User: The target is an MSP domain-containing protein from Ascarididae.

Target sequence: MPAAGGVSTHTLSNPSGVRLAFKVKSTNNNEYRLRPVYGFVEATGNSPLEITRSAGPPKNDKLVIQFKEAAADASDAAPLFKEGALLGELTLPLNAA

Starting antibody Fv, numbered sequentially along each chain: VH: QVQLKESGPGLVAPSQSLSITCTVSGFPDSYASYNWIRQPPGKGLEWLGMIAAKDITIYNSALKSRLSITKDNSKSQVFLKMNSLQTDDTARYYCARVDLSLLLIFALEYWGQGTLVTVSA VL: DIQMTQTTSSLSASLGDRVTISCRASHDIRGLLNWYQQKPDGTLKLLIYYASILQSGVPSRFSGSGSGTDYSLTISNLEQEDVATYFCQQGLSLSLTFGGGTKLEIK

Co-folded model of the target and the binder:
């Protein structure tokens, strides 16, 4: 991503066979906005993730995507991340030059 | 520590069925995606299908009518069955696993060594 | 289905060279592109995931880049152990597809 700012789109795939809830975090909330911060990926689907960086000095940051199994009837992912064990997490670099 | 090993028949006659077993050692992962891939001699890799949690399966659409993927978690085994074999089904057959750390990227982190299956009269 | 194309099927280079292997997707795969190395004995391993992230234990002379439909794998300072066939794979569709492979040889 350019240090001057911009938008990039990522996509999460789900080959696990279960519905997943996810929470997205960055190590630099001052310069990155994440959309959505909470969401779901259906058992056979994928879900988009939009990352917007505001202008700032070049940095090396990380995107952390935490995920856990979600019930089929869950309508809101945010409460699921207040407690309980994660199924896993994915760490992706966010580098701006 | 995770290891995958394919075991198959070697030689099969045309029109018969193929059965291959993938044995998983190391730590089990019921949320992993187990995938079957084949490679005909001198050719590329062709994904056949996968089985994941809750026995959810997805198959290569071109081969779907001939394929069945199942698993037995108590034995840490995944099974491929392919019906109506022809000589162009001659290939090395691999099993591969997507683990939790790369689950959302669908990356095949662990591979077996593959087992050669020759379909010949 | 998403088709993956590696237009170069075979490539010959010298020790120490920098080589680049291309992979093109029929649709925007949004960086969900993985690279595999197949050694001559048929052994496969994951090299790079999510277009550019090196798998643990992969030498730093390997790098990946690209976005959208166009991706590449670069090997700097080619070594004898890099003799292999390299495959790209998209992970966006759960109907998984691979490129046709690029066989790398040392002359």

All structures and outcomes here are computed predictions, with no experimental confirmation.

The first trial combines heavy I56L, heavy L103M and light Y50R. Heavy I56 touches target G17, heavy L103 meets target P15, S16 and F67, and light Y50 hydrogen-bonds to target H10 and rests against target L92. Would you expect these substitutions to destabilise the complex?

Reply: Yes, severely, according to the prediction. No reliable binding arrangement emerges. Replacing an aromatic ring with charged arginine may spoil the fit against target H10 and L92, but no substitution is isolated.

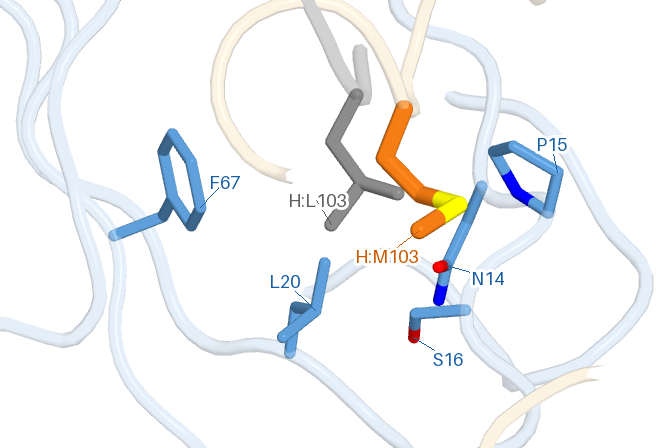
Heavy L103M overlaid on the parent's pose near target P15, S16 and F67, with the old side chain gray, the new orange and target residues blue. Each close-up shows one of several predicted models, with close polar atoms joined by dashes; only those that persist from model to model count as bonds in the text.

User: Say we introduce heavy S101I, heavy F106I and light I53M. The original residues respectively graze target E89 and L90, touch target P15, and cover target L92 and P93. Gain, loss or no real change?

Reply: A predicted loss. Heavy I101 still only grazes, heavy I106 adds target S13, and light M53 loses target L92. Heavy L103 also leaves target F67, which heavy L100 picks up. Weaker hydrophobic packing may contribute.

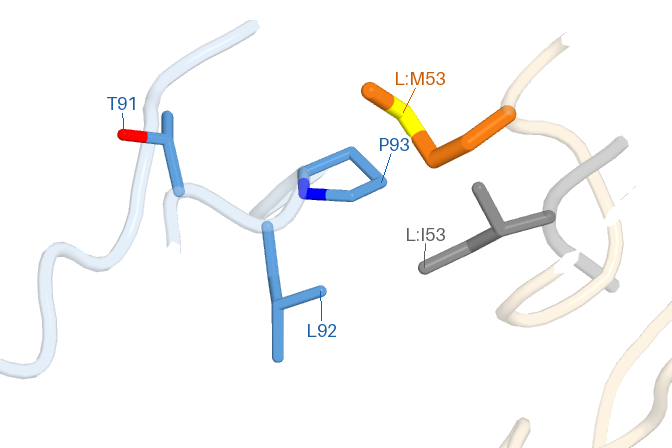
Light I53M beside target T91, L92 and P93.

User: Is complex formation favoured or disfavoured by heavy F106L alone, replacing the ring against target P15?

Reply: Disfavoured, in the model. Leucine touches target S13 and P15, but heavy L104 loses its backbone hydrogen bond to S13, and light R30 and L32 leave target T11. Its branched shape may displace its neighbours.

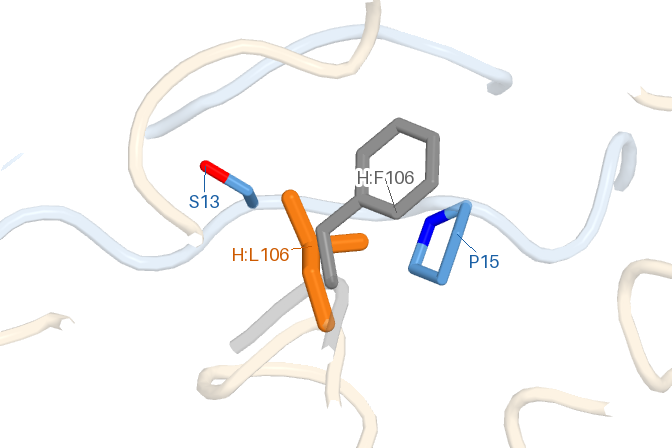
Heavy F106L beside target S13 and P15.

User: Light I53 covers target L92 and P93. Claim: light I53M alone binds better than the parent. Agree or disagree?

Reply: Disagree; predicted binding is worse. Methionine keeps only target P93. Compact, branched isoleucine probably covers both hydrophobic residues better than a flexible chain does.

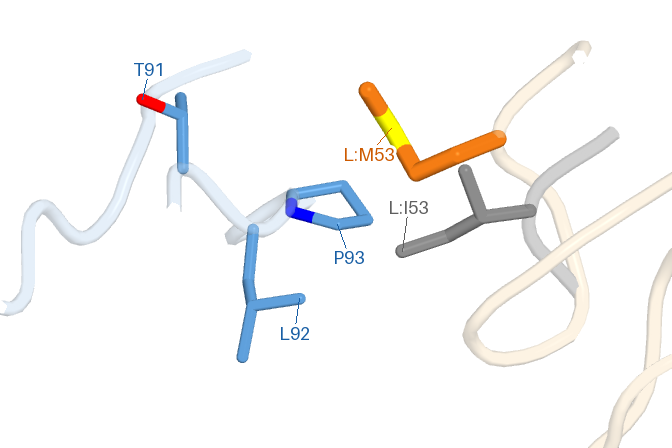
Light I53M near target L92 and P93.

User: Heavy Y31 contacts target V18 and L87 and hydrogen-bonds to target E69. Light L92 touches target T11, and its backbone bonds to target S13 and N46. Should I worry that heavy Y31A with light L92Q might wreck binding?

Reply: Yes, binding is predicted to worsen greatly. Alanine merely brushes target L87, while glutamine gains a hydrogen bond to target T11 but loses the one to S13. Removing tyrosine's ring and hydroxyl is a plausible cause, though not tested separately.

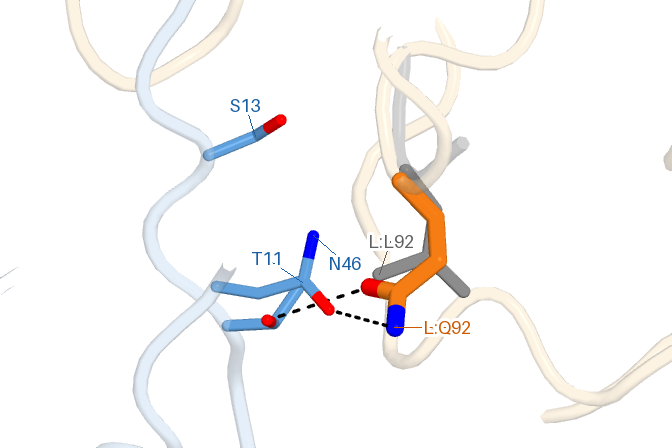
Light L92Q among target T11, S13 and N46.

User: Heavy A52 sits against target S16, and light Y50 against target H10 and L92. Would heavy A52V with light Y50V destabilise the complex?

Reply: Yes, it is likely much less stable, and the model finds no dependable pose. Valine could crowd the target loop at heavy 52, leave a gap at light 50, or both.

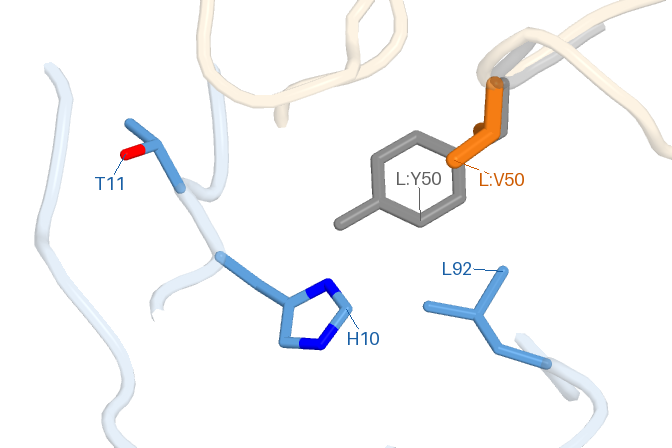
Light Y50V overlaid on the parent's pose near target H10, T11 and L92.

User: Suppose we make heavy L104A. The leucine nestles against target L12 and F67, and its backbone pairs with target S13. Gain, loss or no change?

Reply: A large predicted loss, leaving the placement uncertain. Alanine can make the same backbone bond, so the leucine side chain is probably a hydrophobic anchor.

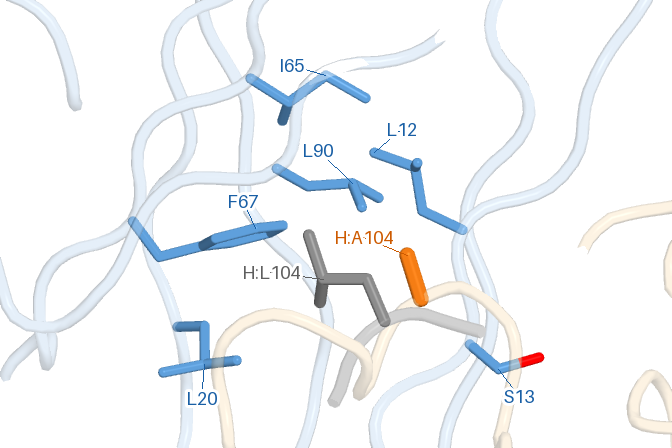
Heavy L104A among target L12, S13, L20, I65, F67 and L90.

User: Heavy A52 touches target S16, while light R30 and L32 touch target T11. Do heavy A52K, light R30V and light L32F together favour complex formation?

Reply: They are predicted to disfavour it strongly, with no trustworthy pose. Lysine and phenylalanine may be too bulky for these sites, but the effects cannot be separated.

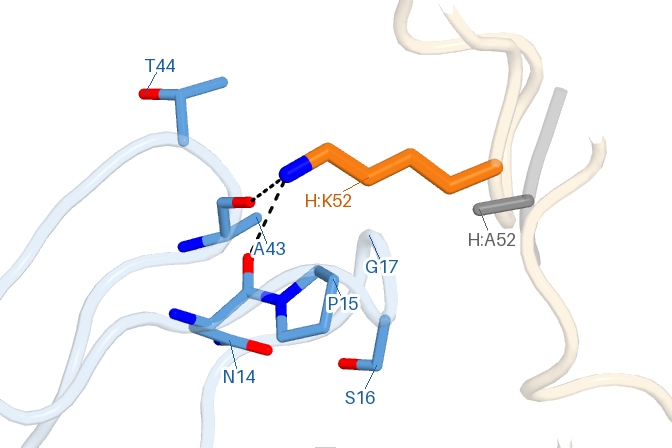
Heavy A52K near target N14, P15, S16 and G17.

User: Light Y50 meets target H10 and L92, and the light G91 backbone bonds to target S13. Claim: light Y50A with light G91K beats the parent. Agree?

Reply: Disagree; it is expected to bind worse. Lysine touches and hydrogen-bonds to target S13, but alanine makes no lasting contact, and light R30 leaves target T11. The missing ring may outweigh whatever lysine adds.

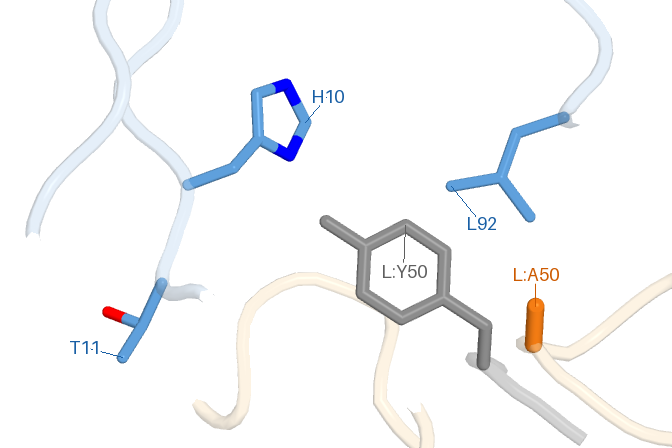
Light Y50A near target H10, T11 and L92.

User: I'm worried about heavy F106N, since the phenylalanine rests on target P15. Should I be?

Reply: No, predicted binding improves, and this becomes the parent. Asparagine still touches target P15, so the contacts don't explain the gain. A smaller polar group may suit the space near target S13 better than phenylalanine or leucine.

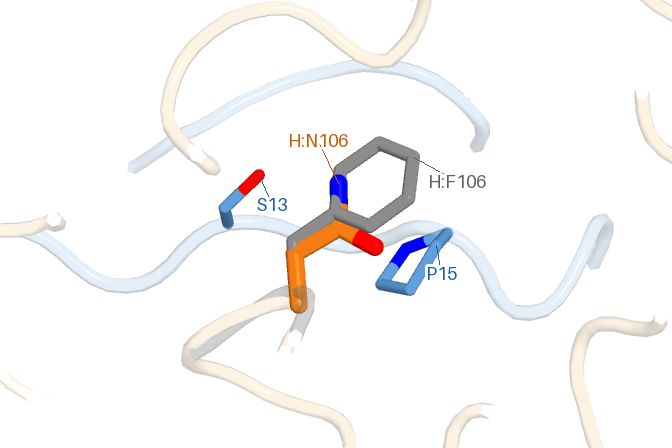
Heavy F106N beside target S13 and P15.

User: Heavy L103 lies against target P15, S16 and F67. Would you expect heavy L103I to destabilise the complex?

Reply: Yes, it is likely destabilised. Isoleucine keeps all three partners, and heavy I105 gains contact with target L90, so the contacts offer no explanation. Branching nearer the backbone might strain the loop.

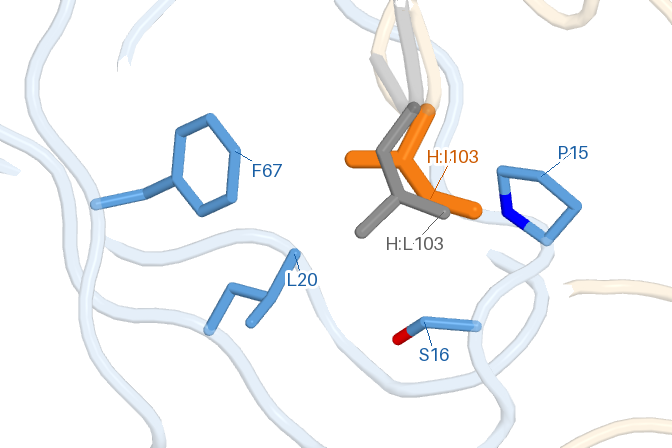
Heavy L103I among target P15, S16, L20 and F67.

User: Say we swap the leucine touching target T11, making light L32I. Gain, loss or no change?

Reply: A large computed loss. Isoleucine hardly reaches target T11, and light R30 loses it. Heavy S33 leaves target P15 and heavy L104 leaves target L12, although heavy I58 gains target T44. Leucine's shape apparently helps seat the whole interface.

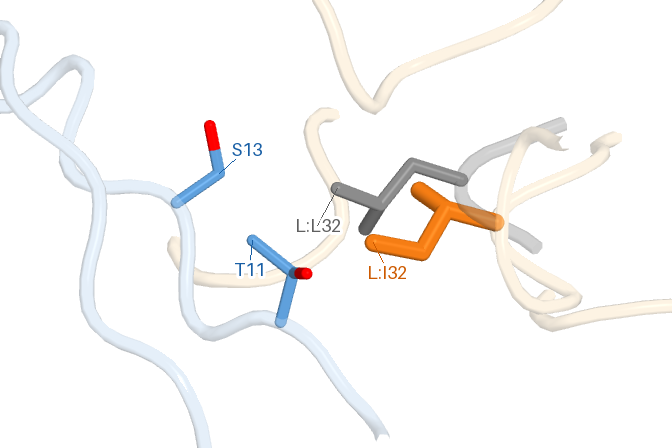
Light L32I near target T11 and S13.

User: Heavy L103 and L104 cover target L12, P15, S16 and F67, and the backbones of heavy L104 and light L92 bond to target S13. Is binding favoured or disfavoured by heavy L103Y, heavy L104D and light L92G?

Reply: Strongly disfavoured in the prediction, with no credible pose. Putting charged aspartate against hydrophobic target L12 and F67 is probably costly, though the other substitutions may contribute.

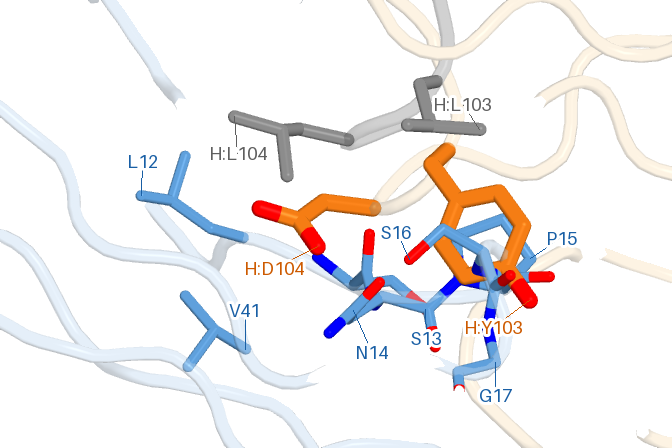
Heavy L104D and L103Y overlaid on the parent's pose near target L12, S13, P15 and S16.

User: Heavy L102 brushes target L90, heavy I105 brushes target S13 and L90, and light L92 bonds to S13. Claim: heavy L102Y, heavy I105N and light L92S make a better binder. Agree?

Reply: Disagree; modelled binding is worse. Tyrosine finds no stable partner, asparagine only grazes, and serine lacks the backbone bond. That lost bond may matter, even though heavy N106 now hydrogen-bonds to target S13.

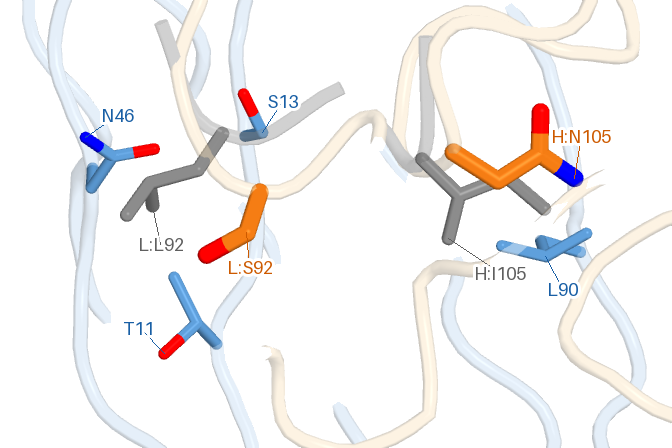
Light L92S and heavy I105N near target T11, S13, N46 and L90.

User: Heavy S101 skims target E89 and L90, light R30 touches target T11, and light G31 has no consistent contact. Might heavy S101K, light R30G and light G31Y wreck binding?

Reply: No, they are predicted to enhance it, and all three carry forward. Light G30 pairs backbones with target T11, while light Y31 hydrogen-bonds to target S8 and leans on H10. Heavy K101 only skims target L90, and heavy K54 loses a salt bridge to target E69. Glycine may let the loop approach the strand while tyrosine extends the contact, but neither is isolated.

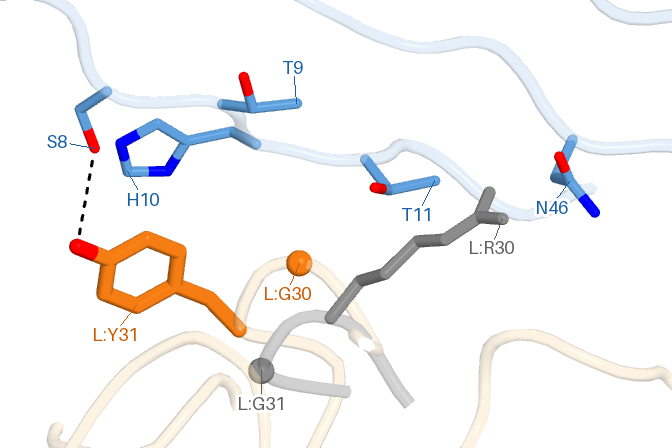
Light R30G and G31Y along target S8, T9, H10 and T11.

User: Heavy A53 pairs backbones with target S16, and heavy I105 now rests on target L90. Would heavy A53K with heavy I105T destabilise the complex?

Reply: No, it is likely stabilised, and both are kept. Lysine retains the backbone bond and reaches target V18, probably through its hydrocarbon stem, while threonine keeps target L90. Light L32 adds target S13, and light Y50 bonds to the target T11 backbone. These small additions may share the credit.

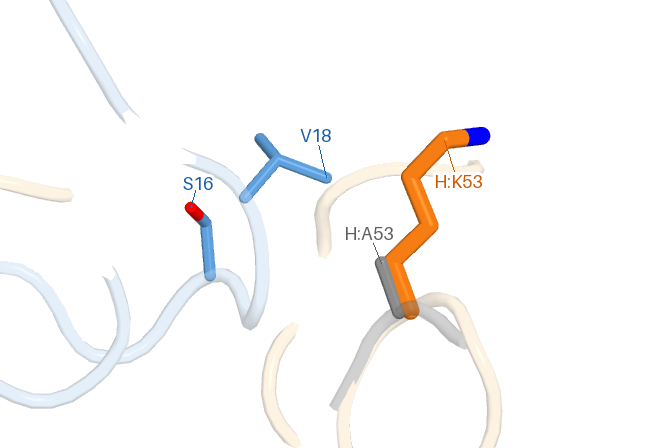
Heavy A53K beside target S16 and V18.

User: Which design is best overall, and what does this target want?

Reply: This last one, predicted to bind far better than the start. It carries heavy A53K, S101K, I105T and F106N, plus light R30G and G31Y.

Final sequences: VH: QVQLKESGPGLVAPSQSLSITCTVSGFPDSYASYNWIRQPPGKGLEWLGMIAKKDITIYNSALKSRLSITKDNSKSQVFLKMNSLQTDDTARYYCARVDLKLLLTNALEYWGQGTLVTVSA VL: DIQMTQTTSSLSASLGDRVTISCRASHDIGYLLNWYQQKPDGTLKLLIYYASILQSGVPSRFSGSGSGTDYSLTISNLEQEDVATYFCQQGLSLSLTFGGGTKLEIK

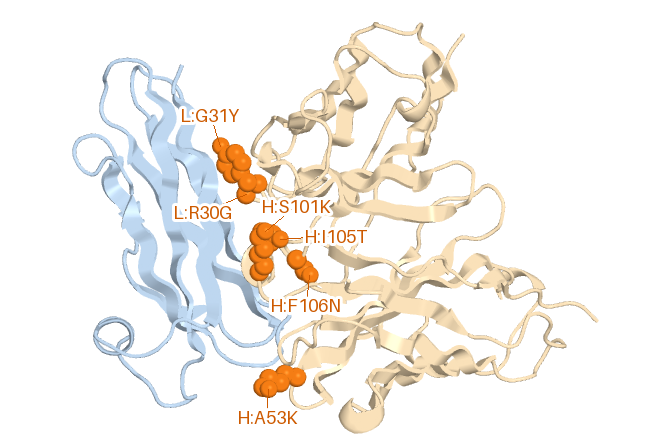
The final complex, with the target pale blue, the binder pale orange and the changed side chains as orange spheres.

The predictions favour hydrophobic anchoring surrounded by backbone hydrogen bonds. Single substitutions support leucine at heavy 104 against target L12 and F67, at heavy 103 by target P15 and S16, and at light 32 by target T11. They also favour isoleucine at light 53 over target L92 and P93, and small, polar asparagine at heavy 106 beside target S13.

Combined trials suggest, less firmly, tyrosines at heavy 31 by target V18, E69 and L87 and at light 31 and 50 by target H10. They also point to alanine at heavy 52, glycine at light 30, and a long side chain at heavy 53 reaching target V18.

The modelled preference is to preserve the backbone bonds to target T11, S13 and S16, and to avoid shrinking or charging heavy 104, enlarging heavy 52 or removing those tyrosine rings. Even swapping leucine for isoleucine, at heavy 103 or light 32, weakens predicted binding.